# Substitutions in a Nanobody Against a Streptomyces Response Regulator

The target is a response regulator transcription factor from Streptomyces, possibly a single domain of it.

Target sequence: MRRTGELTPAERDVLCLLGAGLSNAEIADQLYLSAGTVKAHISRILTRTGCATRVQAAVLAHEAGLLTNRWALP

Starting nanobody, numbered sequentially along the chain: QVQLQESGGGLVQPGGSLRLSCAASGRIGSLDAMSWFRQAPGKEREFVATALWSGGLTFYADSVQGRFTVSRDNAKNTVYLQMNSLKPEDTAVYYCAIRVFVPGRRGPEYWGQGTQVTVSS

In silico complex, binder last:
């Protein structure tokens, strides 16, 4: 599994959003996009990073240091 | 509170270029979204581009894809819109906006006052 220097900026951003626990709808709302556009982009990122699931992608984001250590706060 | 100030607008000939700036005061988180919108006279405000503050994820309206580029300077707390190959149809007031990420709910949205871009025909 590669470090963040090997991820594209877009891949890093998607991993951050997944690691923060956002649904596709929440991501779409955050970015002014359709849910379909977000779903397509997430699918591309999972393929590129070798992650089979959103959970694996969230783990990758954590291991790559892309998230703060405050995930349990409301 | 976040305050936003656009700058860099002006008058330019078709085919020309401009770079707009949007300086933010206040803390900007990596999951906050910085977006550009525009409004031409007699038209509704329309989406132009969006990016996460972290700097990688960007999306563009079809009408500007390939001509406009969003970038940022983290040290200056500023996002840029590089506009190339400008057309008269791009004439509008350009606004920047930020949607603050808040875990568990829709975050607040803040807008700048706009900067005029005029592309002479």
């Amino acid at each position: 599994m590669r470090r963040t220097g090997e991820l594209t900026p877009a891949e890093r951003d998607v991993l951050c959003l997944l690691g923060a626990g956002l649904s596709n709808a929440e991501i779409a709302d955050q970015l002014y996009l359709s849910a379909g556009t977000v779903k397509a982009h997430i699918s591309r990122i999972l393929t590129r990073t070798g992650c089979a699931t959103r959970v694996q992608a969230a783990v990758l984001a954590h291991e790559a240091g892309l998230l703060t250590n405050r995930w349990a706060l409301p | 509170q976040v305050q936003l100030q656009e700058s860099g607008g002006g008058l330019v000939q078709p085919g020309g270029s401009l770079r707009l700036s949007c300086a933010a005061s206040g803390r900007i988180g990596s999951l906050d979204a910085m977006s550009w919108f525009r409004q031409a006279p007699g038209k509704e405000r329309e989406f132009v581009a969006t990016a996460l503050w972290s700097g990688g994820l960007t999306f563009y309206a079809d009408s500007v894809q390939g001509r406009f580029t969003v970038s940022r300077d983290n040290a200056k707390n500023t996002v840029y819109l590089q506009m190339n190959s400008l057309k008269p149809e791009d004439t509008a007031v350009y606004y920047c906006a930020i949607r603050v990420f808040v875990p568990g709910r829709r975050g607040p949205e803040y807008w700048g006052q706009g900067t005029q871009v005029t592309v002479s025909s």

Every structure and binding effect described here is a computational prediction, not a measurement.

## G56A and V100L

The G56A/V100L mutant may well bind more tightly than the starting design, by prediction, and becomes the incumbent. In CDR2, G56 donates no side chain but hydrogen-bonds through its backbone to target D13; alanine instead sets a methyl group against target P9 and A10. Position 100, in CDR3, remains peripheral. The nanobody shifts, its W53 gaining a hydrogen bond to target D13 and its L31 exchanging a backbone bond to target Q30 for one to R70.

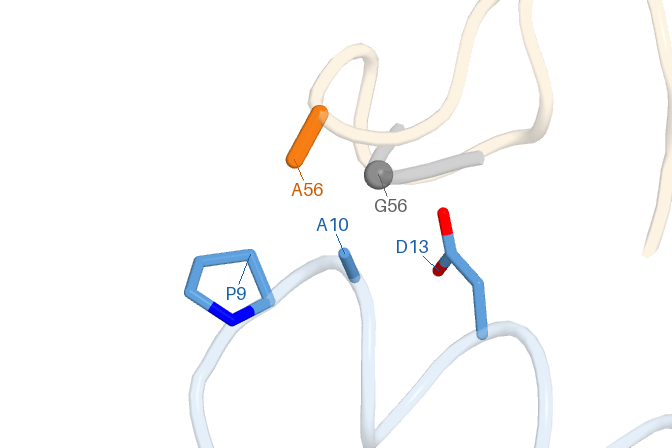
G56A beside target P9, A10 and D13, with the old side chain gray, the new orange and target residues blue. In every panel, a dashed line is a polar contact in that particular model; the discussion ignores those that don't recur across predictions.

## L100M and G104V

The predicted effect of L100M with G104V is detrimental. Neither CDR3 side chain finds much to grip: M100 only grazes target Q30, and V104 loses glycine's faint contact with target A20, L22 and E26. The bond from binder W53 to target D13 also disappears. Branched valine may restrict a loop that needs glycine's flexibility.

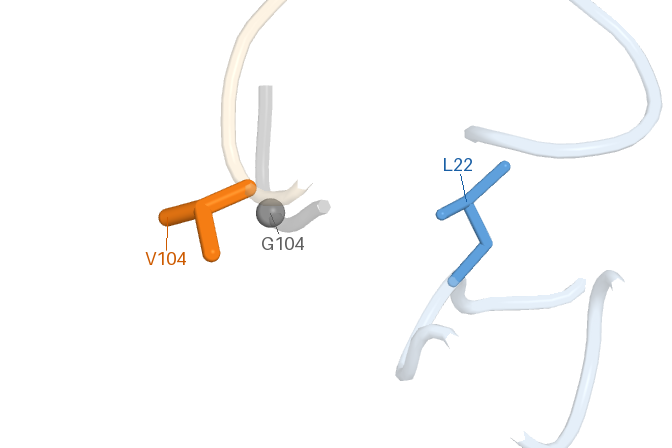
G104V near target L22.

## G29F, L100E, P103R and E109A

According to the model, G29F, L100E, P103R and E109A together greatly decrease binding. No reliable complex emerges, so the new contacts are unknown. The substitutions remove the proline that lies against target W71 and the glutamate that hydrogen-bonds to target Y32, but blame cannot be apportioned.

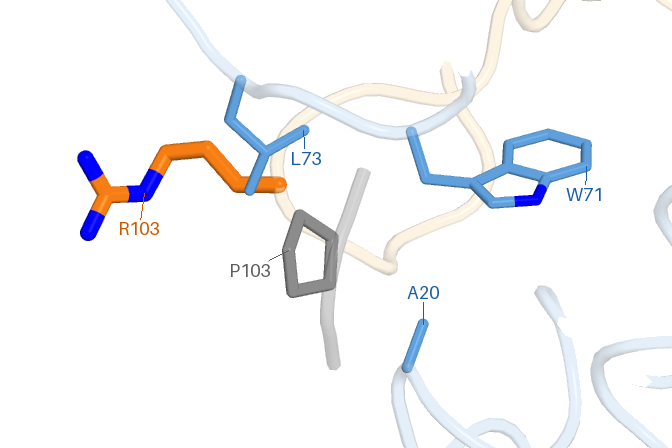
P103R with target A20, W71 and L73.

## L52T and L57I

The L52T/L57I mutant is expected to bind less tightly than the incumbent. In CDR2, T52 hydrogen-bonds to target D13 but gives up leucine's packing against D13 and target L31, while I57 touches target D13 as well as A10. The nanobody shifts and its W53 loses its bond to D13. The new polar contact may be poor compensation for the lost nonpolar surface.

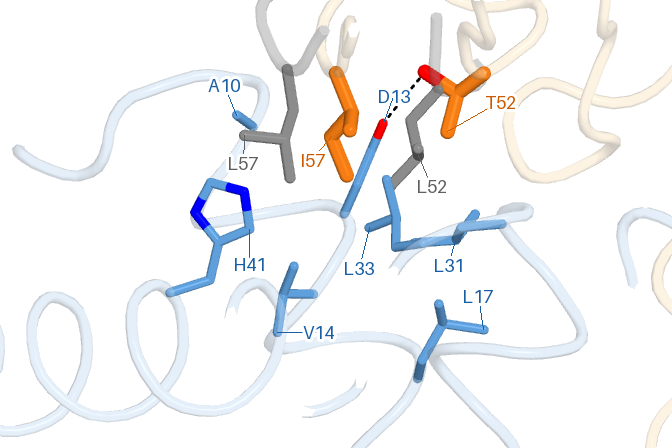
L57I and L52T among target A10, D13, V14, L17, L31, L33 and H41.

## G29S, S54N, P103H and R105A

The computed effect of G29S, S54N, P103H and R105A is strongly detrimental, with no dependable binding arrangement. In the incumbent, binder S54 hydrogen-bonds to target D13 and P103 rests on target W71, whereas positions 29 and 105 contribute little. Disturbing either contact could explain the loss.

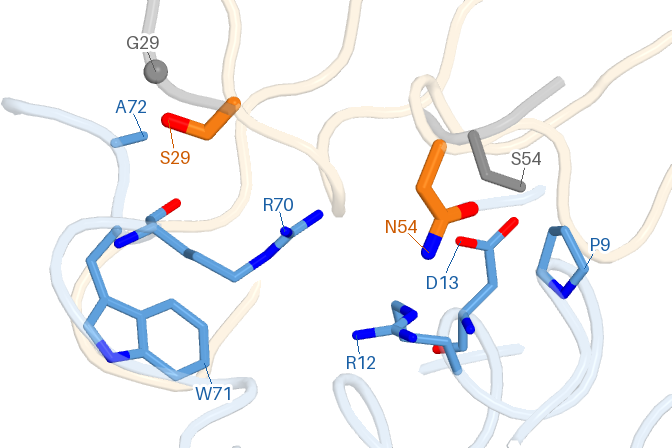
S54N and G29S, overlaid on the incumbent's placement, near target P9, R12, D13, R70, W71 and A72.

## L31F and R105G

In the model, L31F with R105G increases binding, and both are carried forward. In CDR1, F31 keeps leucine's contacts with target C16, R70 and W71, presumably offering them a broader face. In CDR3, an arginine that only skims the target gives way to a glycine whose backbone hydrogen-bonds to target Q30. Either change could supply the gain.

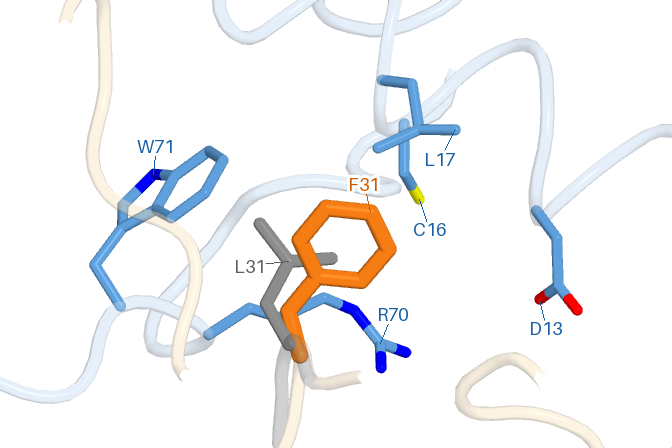
L31F amid target D13, C16, L17, R70 and W71.

## G29F and P103R

The G29F/P103R mutant may well bind less tightly than the incumbent, the model suggests. Binder F29 merely brushes target L73, and R103 lies against target W71 as proline does. However, the backbone bonds from binder G104 to target A20 and from G107 to target Q30 vanish, perhaps because losing the rigid proline rearranges CDR3.

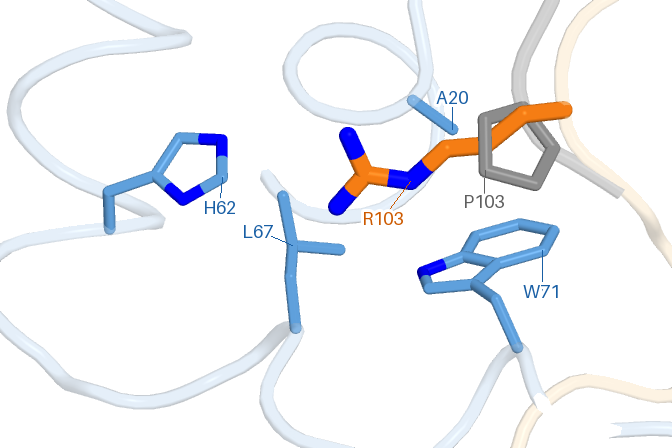
P103R with target A20, H62, L67 and W71.

## L57V and P103R

The effect of L57V with P103R is predicted to be strongly detrimental. The nanobody docks differently: V57 leaves target A10 for D13, C16, L17 and L31, while R103 leaves target W71 to form a salt bridge with E26 and a hydrogen bond to the G21 backbone. These attractive contacts apparently do not repay abandoning the earlier fit.

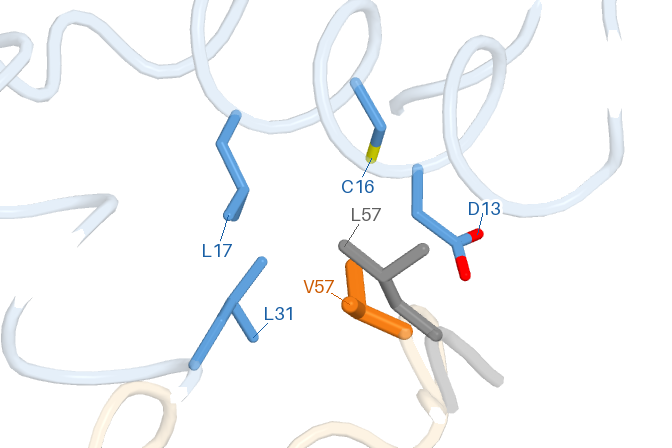
L57V near target D13, C16, L17 and L31, with the old binder overlaid on the new placement.

## G29F, L57V, L100E and F101I

According to the model, G29F, L57V, L100E and F101I increase binding, and this mutant becomes the incumbent. V57 now stays at target A10 and adds D13 and H41. E100 replaces a nonpolar contact with target A72 by a salt bridge to target R70. The smaller I101 keeps target Q30 but releases L17, L22 and L31, and binder F29 has no stable partner. Three of these substitutions appear in earlier losing mutants, so their value probably depends on their companions.

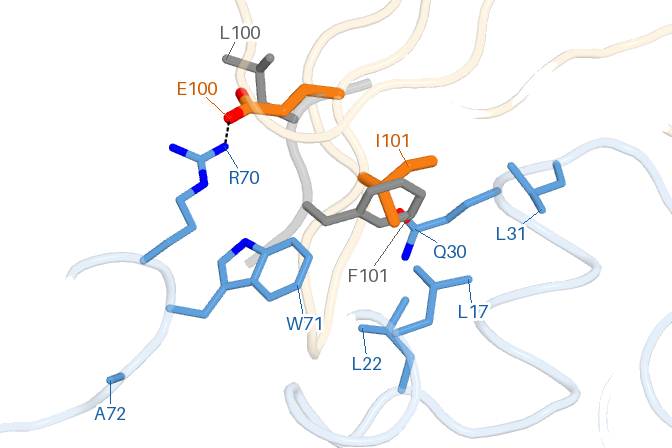
F101I and L100E with target L17, L22, Q30, L31, R70, W71 and A72.

## S35V, G55T, R99Y and V102D

The mutant carrying S35V, G55T, R99Y and V102D is expected to bind far less tightly, and its placement is unresolved. Positions 35 and 55 are marginal in the incumbent, but binder R99 hydrogen-bonds to target Y32 and the Q30 backbone, a pattern tyrosine is unlikely to reproduce. D102 might also be repelled by target E26 and D29.

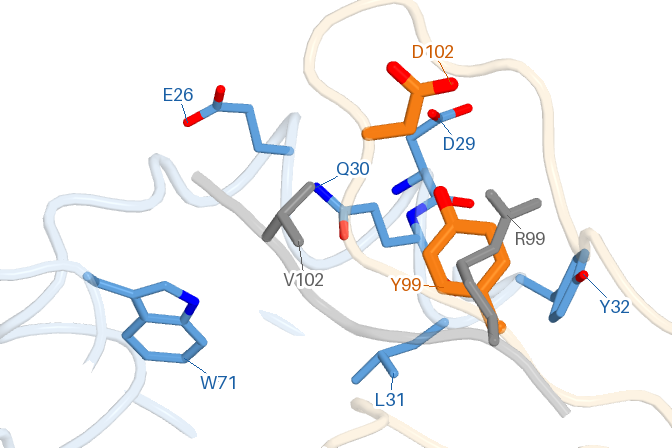
R99Y and V102D, overlaid on the incumbent's placement, near target E26, D29, Q30, L31, Y32 and W71.

## R99I and P103R

The modelled effect of R99I with P103R is strongly detrimental. Isoleucine nestles against target Q30 and L31 but cannot make arginine's side-chain hydrogen bonds. R103 leaves target L22 and W71 for the G21 backbone and a salt bridge with E26, while binder R106 loses its bridge to target D29. Losing these established polar links plausibly outweighs the gains.

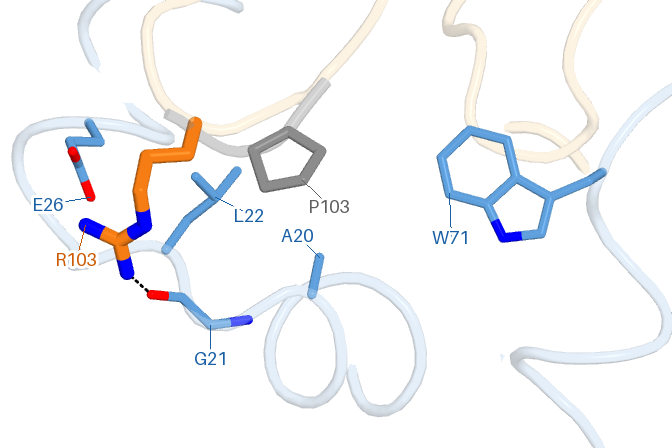
P103R with target A20, G21, L22, E26 and W71.

## G55Q and R106W

By prediction, G55Q with R106W sharply decreases binding, leaving no credible complex. Tryptophan cannot replace the salt bridge from binder R106 to target D29. Glutamine may also strain CDR2 at a glycine that only skirts target D13.

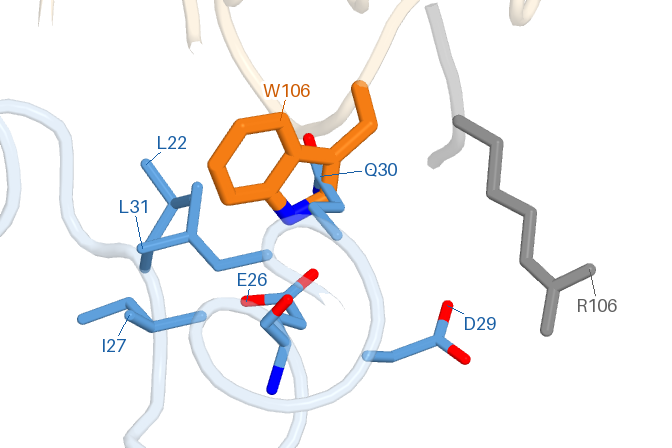
R106W, overlaid on the incumbent's placement, near target L22, E26, I27, D29, Q30 and L31.

## A56V and G105F

The A56V/G105F mutant may well bind far less tightly, according to the model. V56 reaches the same target P9 and A10 as alanine, but binder S54 loses its backbone bond to target D13 and V57 loses target H41. F105 forfeits glycine's backbone bond to target Q30. Both sites may have little room for bulk.

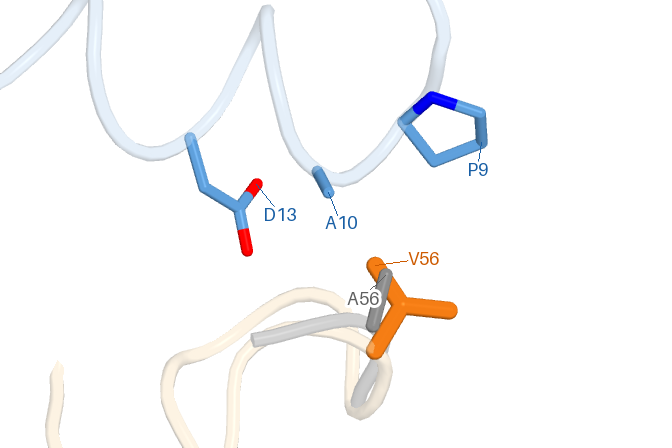
A56V beside target P9, A10 and D13.

## G55A, F59T, G105R and R106S

The predicted effect of G55A, F59T, G105R and R106S is strongly detrimental, and the nanobody shifts. T59 hydrogen-bonds to the backbone of target L31 and keeps L33, but loses the ring's reach to T37 and H41. S106 trades the salt bridge with target D29 for a hydrogen bond to Q30, R105 drops glycine's bond to Q30, and A55 makes no lasting contact. The smaller polar side chains seem inadequate replacements.

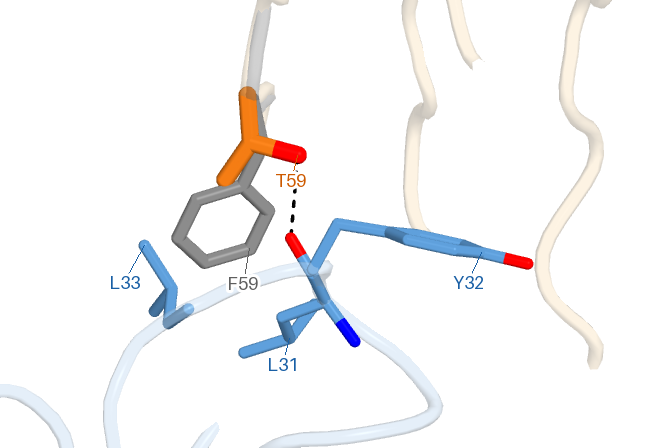
F59T near target L31, Y32 and L33, with the old binder overlaid on the new placement.

## D32N and P103R

In the model, D32N with P103R increases binding, and the mutant becomes the incumbent. R103 keeps target L22 and releases W71, while binder G107 regains its backbone bond to target Q30. CDR1 position 32 has no steady contact before or after, though removing its charge might help against a target face bearing several acidic residues. The contacts do not clearly explain why P103R fares better in this company.

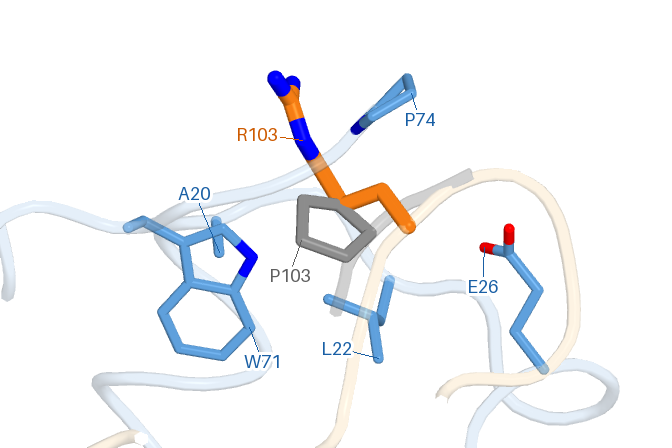
P103R with target A20, L22, E26, W71 and P74.

## F29V, F31I, I101L and E109D

The mutant with F29V, F31I, I101L and E109D is expected to bind far less tightly. I31 keeps target W71 but loses C16, and L101 moves from W71 to target Q30 and L31. The shorter D109 still hydrogen-bonds to target Y32 but no longer packs against it, and binder F47 loses Y32 too. V29 only grazes target A72. Thinner packing at several sites is a plausible cause.

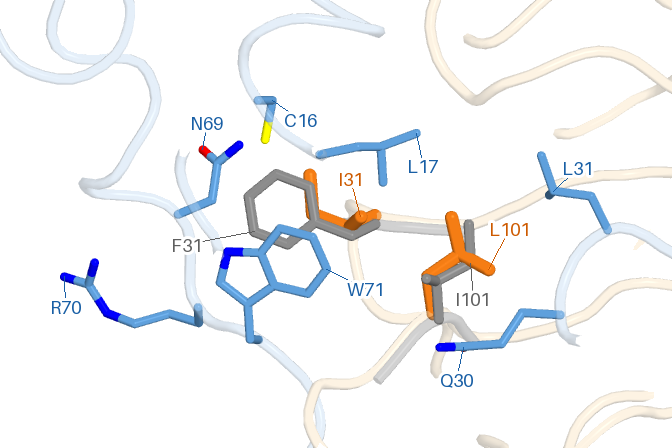
I101L and F31I among target C16, L17, Q30, L31, N69, R70 and W71.

## F29G and I101F

The computed effect of the reversions F29G and I101F is strongly detrimental. G29 gains a backbone bond to target L73, and F101 reaches target L17, A20 and R70 in place of W71. Yet the nanobody shifts, separating its F31 from target C16 and its F47 from target Y32 and L33. The new contacts appear to come at the expense of more valuable ones.

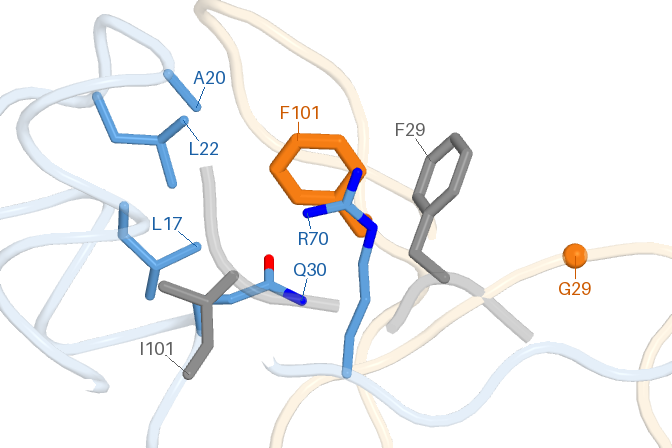
I101F and F29G near target L17, A20, L22, Q30 and R70, with the old binder overlaid on the new placement.

## L52H and W53K

According to the model, L52H with W53K greatly decreases binding, and no trustworthy complex forms. Binder L52 contacts target D13 and L31, while W53 hydrogen-bonds to D13 and covers target C16 and L17. Lysine might pair with D13, but these polar replacements probably suit the adjoining hydrophobic surface poorly.

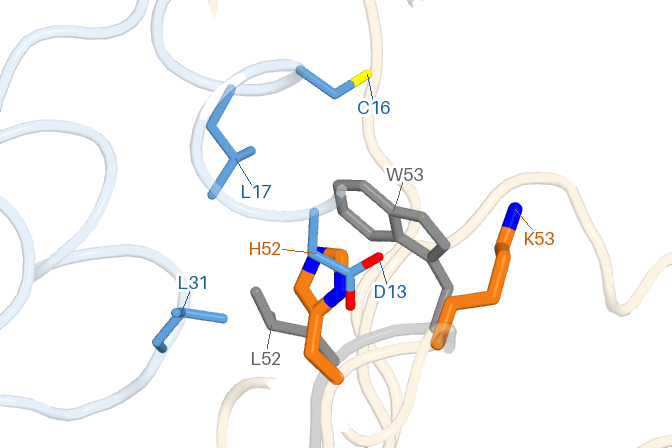
L52H and W53K, overlaid on the incumbent's placement, near target D13, C16, L17 and L31.

## The final design

The best design is the D32N/P103R mutant, which differs from the start by G29F, L31F, D32N, G56A, L57V, V100E, F101I, P103R and R105G. It is predicted to bind far better than the starting nanobody, with moderate confidence in the interface.

Final sequence: QVQLQESGGGLVQPGGSLRLSCAASGRIFSFNAMSWFRQAPGKEREFVATALWSGAVTFYADSVQGRFTVSRDNAKNTVYLQMNSLKPEDTAVYYCAIREIVRGGRGPEYWGQGTQVTVSS

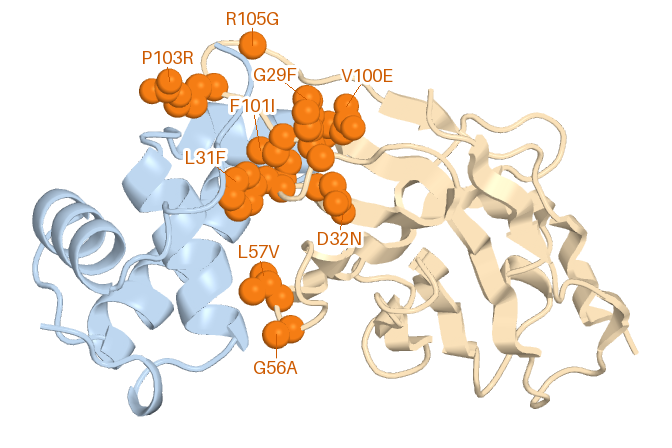
The final complex, with the target pale blue, the binder pale orange and side chains that differ from the start as orange spheres.

## What the target asks of a binder

Since every mutant combines substitutions, preferences at single positions are inferences. Around target D13, the predictions favor hydrogen-bond donors set within nonpolar packing: binder W53 and S54, flanked by L52 and compact A56 and V57. Aromatic rings suit the neighboring surfaces, with binder F31 on target C16 and W71, F59 on target L33, T37 and H41, and framework F37 and F47 on target Y32.

Along target E26 to Y32, they favor a polar CDR3 network. Binder R99 bonds to target Q30 and Y32, E109 to Y32, and R106 pairs with target D29. The backbones of binder V102, G105 and G107 engage target Q30, and that of G104 engages E26.

The predictions disfavor replacing R99 or R106, putting polar residues at binder positions 52 and 59, and enlarging G55, G104 or G105. Positions 29, 57 and 103 depend on context. An added salt bridge or hydrogen bond is best judged by the contacts it displaces.